# Comparing antibody Fv variants against MJ0327

The target is uncharacterized protein MJ0327 from Methanocaldococcus jannaschii.

Target sequence: MINMKVAISMDVDKISNSFEDCKYFLIVRIDDNEVKSTKVIFNDESGKKSIVKENVNAIICKNISEENYKKFSKKIEIYHAEGDDVDKNISLFIEGELSKISNP

Starting Fv, numbered sequentially along each chain: VH: EVQLVQSGAEVKKPGASVKVSCKASGYTFKDYAIHWVRQAPGQGLEWIGYIYIWKGNKTYRRKFQGRVTMTADTSTSTVYMELSSLRSEDTAVYYCARDSGPGEIRGELDYWGQGTLVTVSS VL: DVQVTQSPSSLSASVGDRVTITCRSSQSFNLVSWEDRLSWYLHKPGKAPQLLIYEVSNRASGVPDRFSGSGSGTDFTLTISSLQPEDFATYYCQQIDLDILTFGQGTKVEIK

In silico complex, binder last:
């Protein structure tokens, strides 16, 4: 993976059960199959920060509403998280082992 | 100019609670997280946690979980940190500090309050 | 939790000396490098801490250019190229893991 940005929906130190109600998004930059940096942006409607403004290539989440799936899926690939461990899911994503969400 | 002005020194007995205030000015209060950091005598800096004002999102370091509560009053641009069940080892100078990233946690504490000495003695 | 260890714990130096302080962190994740999220602070007794360096190598506003930061992976360095009288203080590195901040134990720089 070269110069990829991934948004992961987070509650504290675990992947959130809900994309819509997560505490924050962890923005992970991956280059040459390695994590190069992360950023924590809050899940809010202030317009100061958003995953749209971060130009992410992918989303990793456990569950996403039909409304948000339609909003993002045209330009952003959306993947099913396997469990709630952040490190495991980042590794699976880099290895191409996560399944895409095609029907929320 | 960004300023964080804290409440005055407190003397407390073991088992009591203390509530320290941090009044912010010179920036858009709701957009930034406020962190709390303490330094006990002869010790280094110890991060306690943060509150993100807009949504009221909070994260506390595990050792303080259950004893610390952070709140904000947007009408007065003031953050509060309350520490309960005080012990002698909670004697420290407590600082509030602003995260530099609006809508995010950058972990870069660019502006600090002057500090509040909390003394816990029997 | 991430562990952050500074070296040395203290040092004695004279005005004009070059001072180097190192910071090592444990990795929180097996596959993840957090190398661009490290900051350095200066702290004097009776005063609030002051941000010196952010994102490994960027000087905060108003910080003299004798202060520089470098490093990658788990190893980071703060350098003071020519120590001034106002630089005698305790220096802290600080890392972030997810949304949790961790300070190193500090390095006290004392007059020789």
């Amino acid at each position: 993976m070269i110069n990829m940005k991934v948004a992961i929906s987070m509650d504290v130190d675990k992947i959130s059960n809900s994309f819509e109600d997560c505490k924050y998004f962890l923005i992970v930059r991956i280059d040459d199959n390695e994590v190069k940096s992360t950023k924590v942006i809050f899940n809010d409607e202030s317009g100061k920060k958003s995953i749209v403004k971060e130009n992410v290539n992918a989303i990793i989440c456990k569950n996403i509403s039909e409304e948000n799936y339609k909003k993002f899926s045209k330009k952003i690939e959306i993947y099913h998280a396997e469990g709630d461990d952040v490190d495991k899911n980042i590794s699976l994503f880099i290895e191409g082992e996560l399944s895409k969400i095609s029907n929320p | 100019e960004v300023q964080l002005v804290q409440s005055g020194a407190e003397v407390k007995k073991p088992g009591a609670s203390v509530k320290v205030s941090c009044k912010a000015s010179g920036y858009t209060f709701k957009d930034y997280a406020i962190h709390w950091v303490r330094q006990a005598p002869g010790q280094g800096l110890e991060w306690i946690g943060y509150i993100y004002i807009w949504k009221g999102n909070k994260t506390y370091r595990r050792k303080f979980q259950g004893r610390v509560t952070m709140t904000a009053d947007t009408s007065t641009s003031t953050v509060y940190m309350e520490l309960s069940s005080l012990r002698s080892e909670d004697t420290a100078v407590y600082y509030c500090a602003r995260d530099s990233g609006p809508g995010e946690i950058r972990g870069e504490l660019d502006y600090w309050g002057q500090g509040t000495l909390v003394t816990v003695s029997s | 939790d991430v562990q952050v260890t500074q070296s040395p714990s203290s040092l004695s130096a004279s005005v004009g000396d070059r001072v180097t302080i190192t910071c090592r962190s444990s990795q929180s994740f097996n596959l993840v490098s957090w190398e661009d999220r490290l900051s350095w602070y200066l702290h004097k007794p009776g005063k609030a801490p002051q941000l010196l360096i952010y994102e490994v190598s960027n000087r905060a506003s108003g910080v003299p250019d004798r202060f520089s930061g470098s490093g990658s992976g788990t190893d980071f360095t703060l350098t003071i190229s020519s120590l001034q009288p106002e630089d005698f203080a305790t220096y802290y590195c600080q890392q972030i893991d997810l949304d949790i901040l961790t300070f190193g134990q500090g390095t006290k720089v004392e007059i020789k």

All structures and binding effects here are computed, not measured.

## Step 1: Heavy-chain P102S/I105R

Honestly, the heavy-chain P102S/I105R mutant looks like a big step backward in predicted binding. In the starting design, P102 only grazes target K49, but I105 pairs its backbone with target V40 and rests against V40 and F42. The mutant has no reliable pose. A charged arginine probably suits that hydrophobic patch poorly, though losing proline may also loosen the loop.

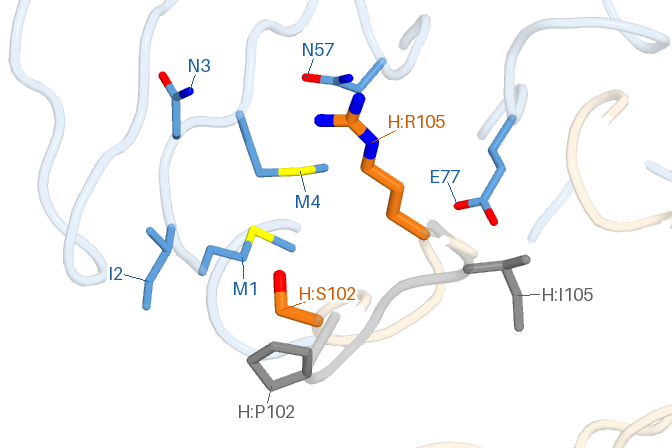
Heavy-chain P102S/I105R near target M1, M4 and E77, with the old binder overlaid on the new pose (old side chains gray, new orange, target blue). In every panel, a dashed line is a polar contact in that particular model; the text goes by what most predictions agree on, which may be fewer bonds.

## Step 2: Heavy-chain Y52D, light-chain D99F

With heavy-chain Y52D and light-chain D99F, the Fv is predicted to bind much less strongly than the current lead, still the starting design. Y52 lies against target F42 and hydrogen-bonds to D44, while D99 touches target Y24 and V40. No dependable pose emerges. Replacing an aromatic ring with a negative charge beside D44 is one plausible cause.

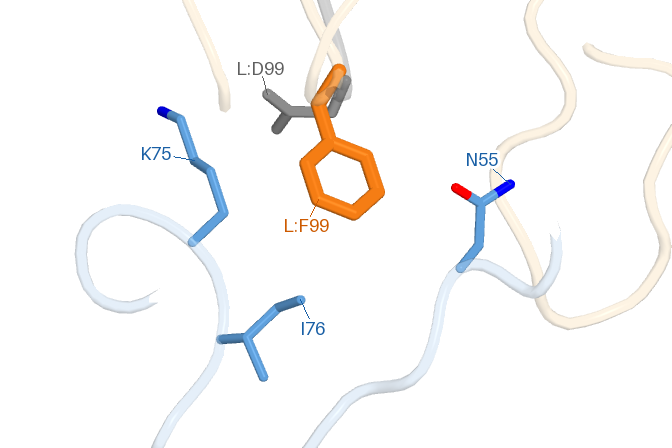
Light-chain D99F with target N55, K75 and I76, the old binder overlaid on the new pose.

## Step 3: Heavy-chain R106E, light-chain L98W

Heavy-chain R106E with light-chain L98W is expected to make the Fv a far weaker binder than the current lead. R106 sits near the like-charged target K49, so reversing its charge seems attractive. L98, however, fits against target D13 and L26, where tryptophan may be too bulky. The new pose is too uncertain to settle this.

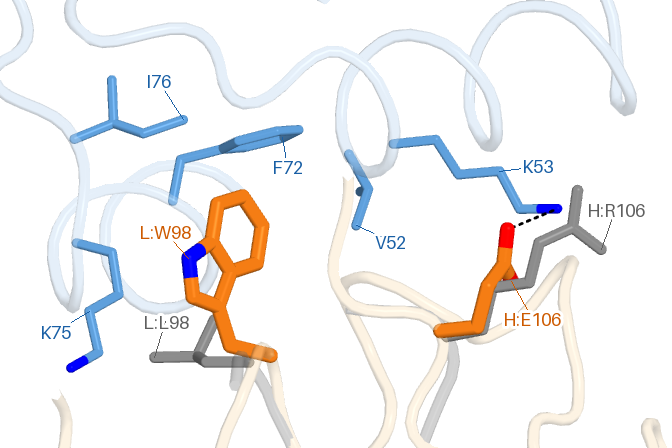
Light-chain L98W and heavy-chain R106E with target V52, K53 and F72, the old binder overlaid on the new pose.

## Step 4: Heavy-chain G103N, light-chain R37Y

The mutant carrying heavy-chain G103N and light-chain R37Y looks like a setback in modelled binding. N103 keeps the backbone hydrogen bond with target F42 and adds bonds to D44 and S46. Y37 leans on target T38 and K39 but lacks arginine's bond to the T38 backbone, and light-chain D99 leaves target Y24. New hydrogen bonds need not pay off, since polar groups must shed water to make them.

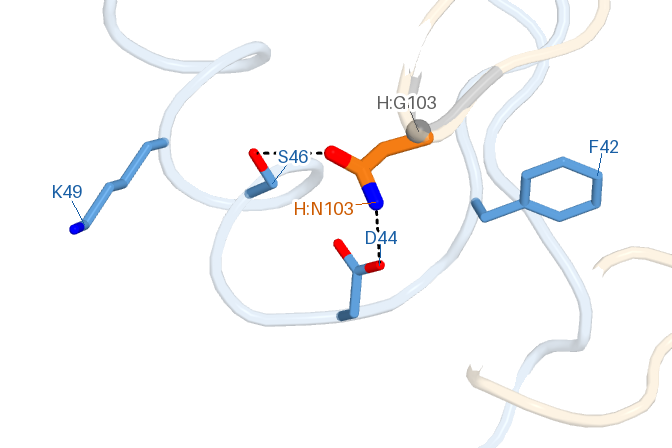
Heavy-chain G103N with target F42, D44, S46 and K49.

## Step 5: Heavy-chain T59W, light-chain W34T

Given heavy-chain T59W and light-chain W34T, the Fv is predicted to bind far less strongly. T59 hydrogen-bonds to target K23, whereas W34 has no consistent partner. The variant cannot be placed with confidence. Trading a small hydroxyl side chain for an indole could both break that bond and crowd the site.

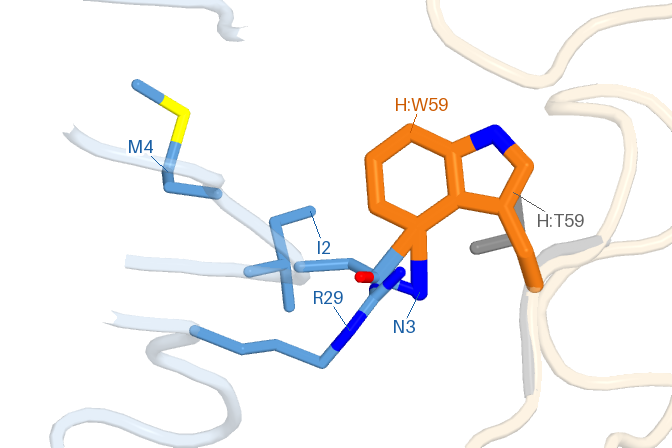
Heavy-chain T59W with target I2, N3, M4 and R29, the old binder overlaid on the new pose.

## Step 6: Heavy-chain N57Y/K58T

Heavy-chain N57Y/K58T is predicted to make the Fv a stronger binder, and this variant becomes the current lead. Like the asparagine, Y57 lies against target K23 and F42, but its hydrogen bond moves from the K23 backbone to that of N43. T58 retains its backbone bond to K23. Elsewhere, heavy-chain K55 gains a salt bridge with target E45, and light-chain L31 and W34 reach target V35.

The ring may cover F42 better, and removing a lysine near K23 may ease repulsion. Neither edit is tested alone.

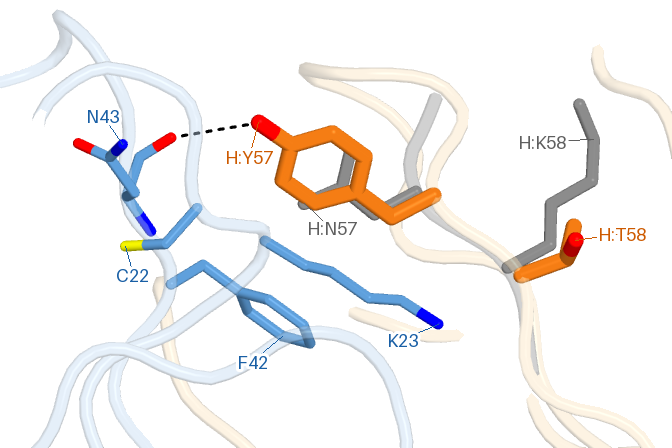
Heavy-chain N57Y/K58T with target C22, K23, F42 and N43.

## Step 7: Heavy-chain E104Y, light-chain F29E/D36L

Heavy-chain E104Y with light-chain F29E/D36L looks like a major loss in predicted affinity. In the current lead, E104 touches target I41 and forms a salt bridge with K49, F29 rests on target D87, and D36 skims target K36 and S37. No convincing pose remains. Losing the bridge could hurt, as could putting glutamate beside D87.

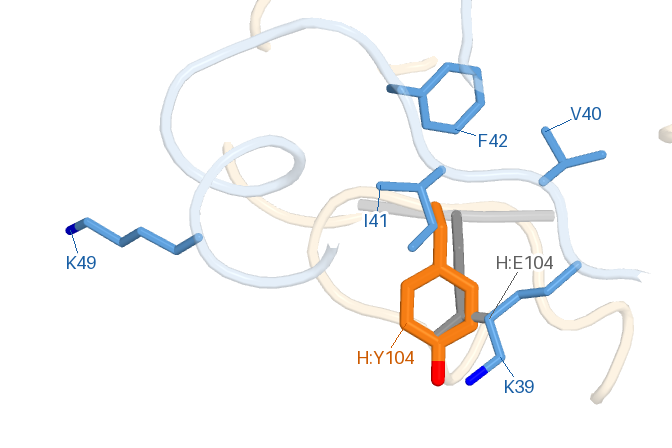
Heavy-chain E104Y with target K39, I41 and K49.

## Step 8: Heavy-chain W54K/Y57R, light-chain F29L

If the Fv takes heavy-chain W54K/Y57R and light-chain F29L, it is expected to bind less strongly. K54 stays by target D44 and S46, but R57 keeps only target F42, giving up K23 and N43, and L29 loses target D87. The pose shifts, separating heavy-chain Y50 from F42 and heavy-chain T58 from K23. This surface seems to prefer aromatic rings to flexible cations.

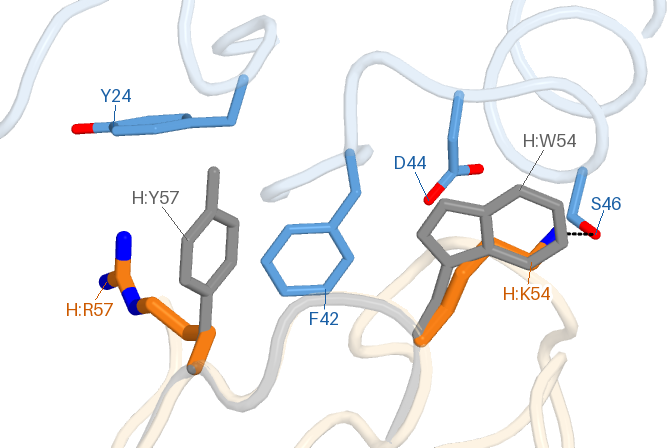
Heavy-chain W54K/Y57R with target F42, D44 and S46, the old binder overlaid on the new pose.

## Step 9: Heavy-chain K30T, light-chain N30S/W34S

Heavy-chain K30T with light-chain N30S/W34S may raise predicted affinity slightly, and these edits join the current lead. Heavy-chain position 30 has no stable contact either way. In the light chain, S30 loses a backbone bond to target D87, and S34 merely brushes target S37 and T38, whereas tryptophan lay on V35. Light-chain L31 leaves V35 and replaces light-chain F29 against D87. These contacts do not clearly explain the small gain.

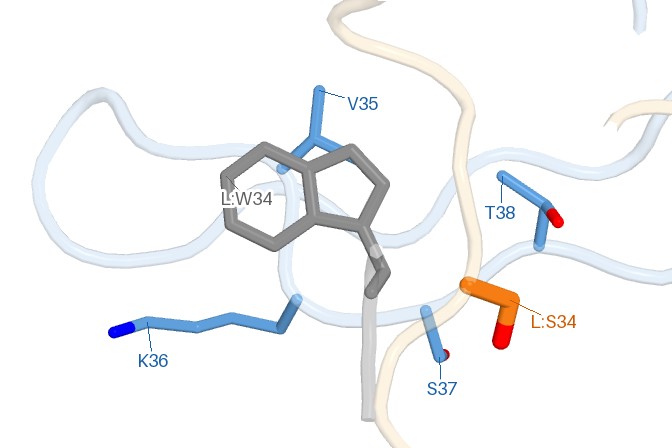
Light-chain W34S with target V35, K36, S37 and T38.

## Step 10: Heavy-chain T58W, light-chain D99L

Honestly, heavy-chain T58W with light-chain D99L looks like a step backward in computed binding. Position 58 still bonds to target K23, as a backbone contact can with many side chains. L99 keeps target Y24 but loses V40, despite being more hydrophobic. Heavy-chain E104 also leaves target I41, and light-chain R37 loses its bond to the target T38 backbone. New bonds from light-chain S30 and S34 apparently do not compensate.

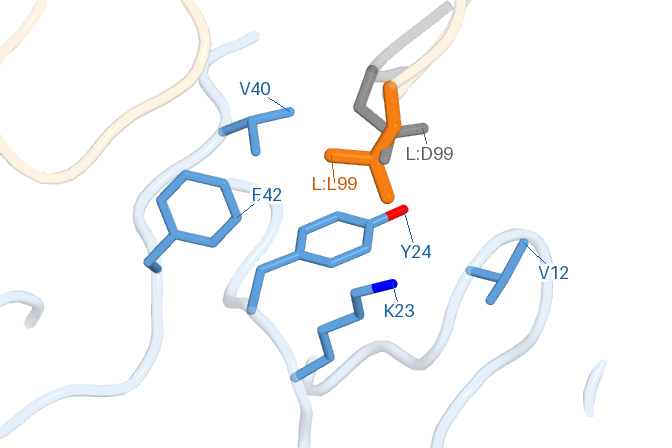
Light-chain D99L with target V12, Y24 and V40.

## Step 11: Heavy-chain Y57W, light-chain R37D

With heavy-chain Y57W and light-chain R37D, the Fv is predicted to bind less tightly. W57 covers target K23, F42 and N43 but lacks tyrosine's hydrogen bond to the N43 backbone. D37 still bonds to target T38, though no longer to its backbone, and light-chain D99 loses target Y24. The tyrosine hydroxyl may matter, but the charge reversal is an equally fair suspect.

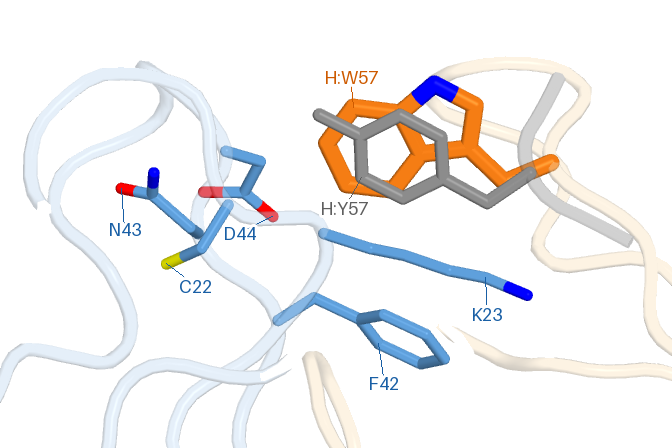
Heavy-chain Y57W with target K23, F42 and N43.

## Step 12: Heavy-chain Y50L, light-chain S34Y

Heavy-chain Y50L with light-chain S34Y is expected to leave the Fv a much weaker binder. Y50 sits against target F42, which leucine hardly reaches, and Y34 finds no lasting contact where serine skimmed target S37 and T38. Heavy-chain Y52, W54 and K55 all stop packing against target D44, suggesting that the Y50 ring helps seat CDR-H2.

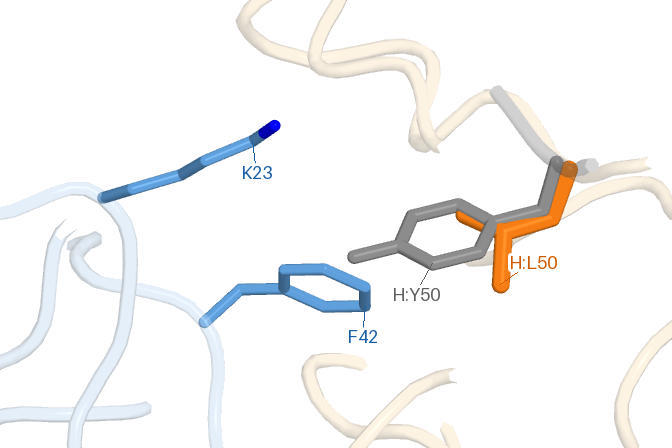
Heavy-chain Y50L with target K23 and F42.

## Step 13: Heavy-chain E104W, light-chain D99Y

Heavy-chain E104W with light-chain D99Y looks like a severe setback in predicted binding. Large aromatics replace both the glutamate paired with target K49 and the aspartate tucked against target Y24 and V40, and no trustworthy pose results. This echoes steps 2 and 7, although neither position is isolated.

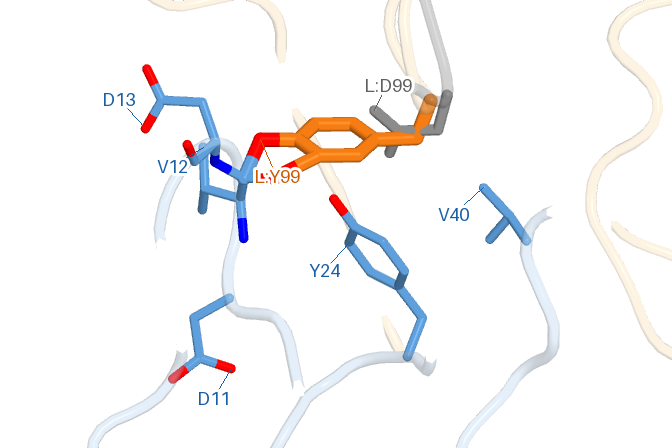
Light-chain D99Y with target D13, Y24 and V40.

## Step 14: Light-chain F29K/R37Y

If the Fv takes light-chain F29K/R37Y, it is predicted to bind more strongly, making this the current lead. K29 gives up a marginal contact with target D87, and Y37 only grazes target T38, where arginine made hydrogen bonds. The gains appear nearby: light-chain L31 meets T38, light-chain S33 meets target V35, and light-chain S34 pairs backbones with V35.

The benefit plausibly comes from CDR-L1 settling along the target strand. R37Y also appears in the losing step 4, so its value, if any, depends on context.

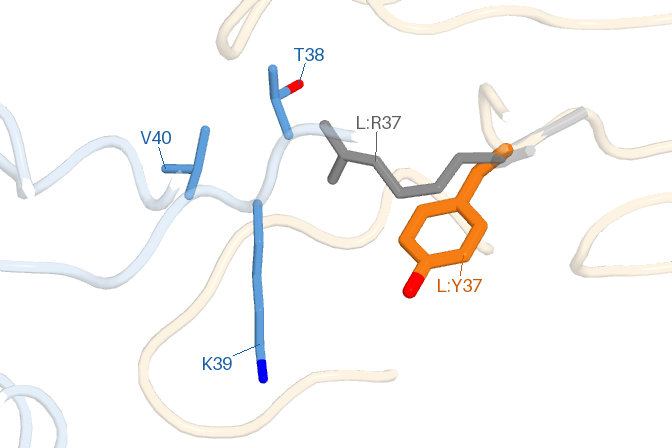
Light-chain R37Y with target T38, K39 and V40.

## Step 15: Heavy-chain I53P, light-chain E35P

Heavy-chain I53P with light-chain E35P is expected to weaken binding relative to the current lead. Position 53 has no regular contact before or after. E35 forms a salt bridge with target R29 and a backbone hydrogen bond with K36. Proline, lacking both the charge and a backbone NH, keeps only a faint touch on K36. Heavy-chain W54 and K55 also leave target D44, perhaps because P53 distorts their loop.

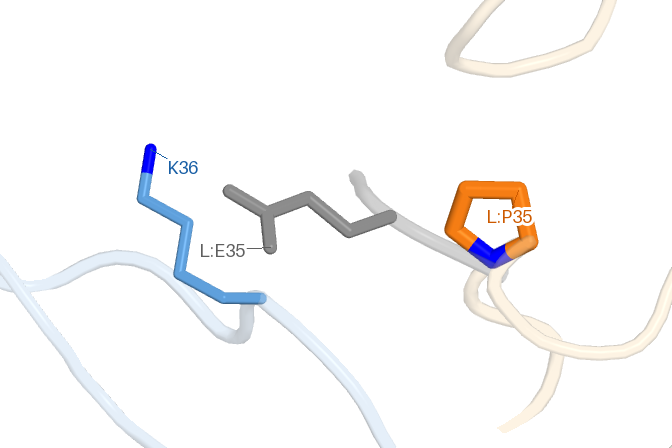
Light-chain E35P with target K36, the old binder overlaid on the new pose.

## Step 16: Light-chain E35P/I96L

The light-chain E35P/I96L mutant looks like a step backward in modelled affinity. Neither residue at position 96 engages the target steadily. P35 loses target R29 and K36, and light-chain S33 and S34 lose their contacts with target V35. A second loss involving E35P points toward proline disrupting the strand pairing, without proving it.

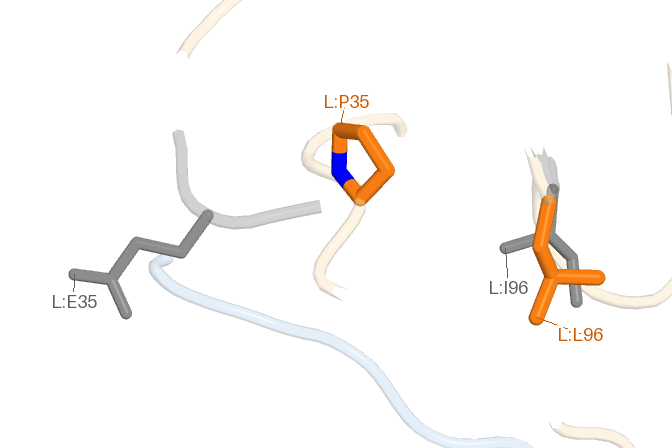
Light-chain E35P/I96L, the old binder overlaid on the new pose, with no target residue near enough to draw.

## Step 17: Heavy-chain T59W/G103M

With heavy-chain T59W/G103M, the Fv is predicted to bind much less strongly. T59 normally bonds to target K23, and G103 pairs backbones with target F42. The mutant's placement is unreliable, as with T59W in step 5. Both positions may need to stay small for their loops to approach closely.

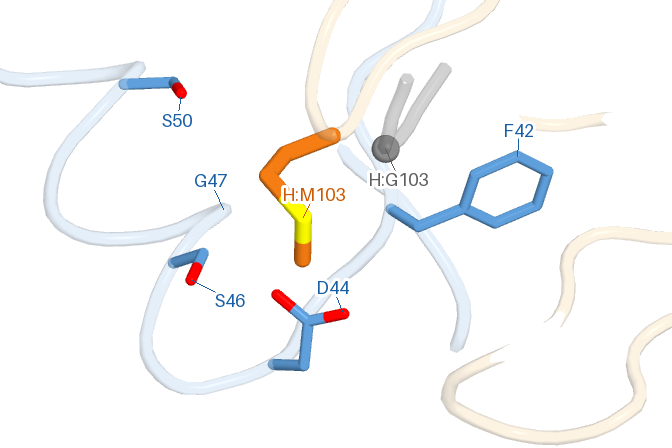
Heavy-chain G103M with target F42, D44 and S46.

## Step 18: Light-chain S30H/V32E/D99W

Light-chain S30H/V32E/D99W is predicted to render the Fv a far weaker binder. H30 gains a hydrogen bond to target D87, while E32, like valine, scarcely reaches target V35. W99 abandons target Y24 and V40 for M10 and D13. Heavy-chain Y57 loses its bond to target N43, and heavy-chain T58 and T59 lose theirs to K23. The bulky indole may be prying CDR-H2 away.

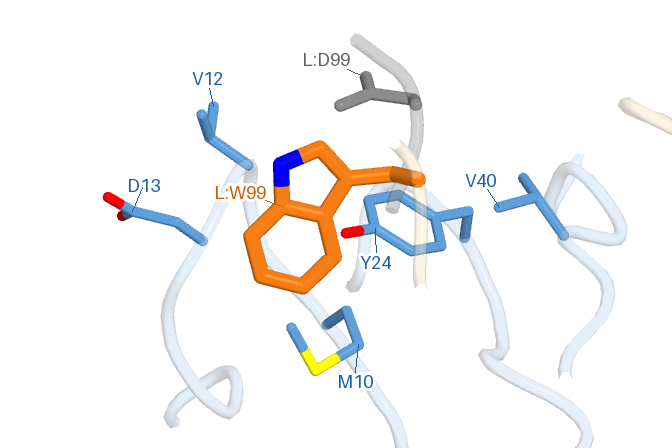
Light-chain D99W with target M10, D13, Y24 and V40.

## What this target wants

The best design comes from step 14, with far better predicted binding than the start. It carries heavy-chain K30T/N57Y/K58T and light-chain F29K/N30S/W34S/R37Y.

Final sequence: VH: EVQLVQSGAEVKKPGASVKVSCKASGYTFTDYAIHWVRQAPGQGLEWIGYIYIWKGYTTYRRKFQGRVTMTADTSTSTVYMELSSLRSEDTAVYYCARDSGPGEIRGELDYWGQGTLVTVSS VL: DVQVTQSPSSLSASVGDRVTITCRSSQSKSLVSSEDYLSWYLHKPGKAPQLLIYEVSNRASGVPDRFSGSGSGTDFTLTISSLQPEDFATYYCQQIDLDILTFGQGTKVEIK

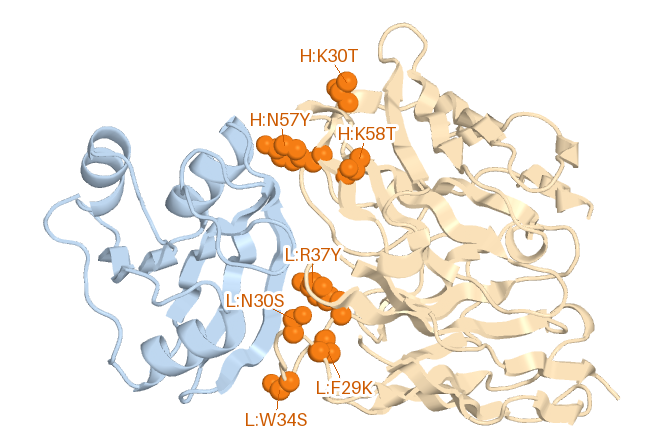
The final complex, with the target pale blue, the binder pale orange and side chains that differ from the start as orange spheres.

In the heavy chain, the predictions favor aromatic Y50, Y52 and Y57 around target F42, with Y52 bonding to target D44 and Y57 to the target N43 backbone. They also favor small T58 and T59 at target K23, and G103 and hydrophobic I105 pairing with the target strand at F42 and V40.

In the light chain, they favor hydrophobic L31 against target V28, V35 and I90, backbone pairing from S34 and E35 to target V35 and K36, and E35's negative charge beside target R29. L98 fits against target D13 and L26, and compact D99 against target Y24 and V40.

Predicted binding falls in variants with bulkier residues at heavy-chain 59, 103 or 104 or light-chain 98 or 99, arginine at heavy-chain 105, proline at light-chain 35, or any of the tyrosines around F42 replaced. Every step combines edits, so these single-position preferences remain inferences.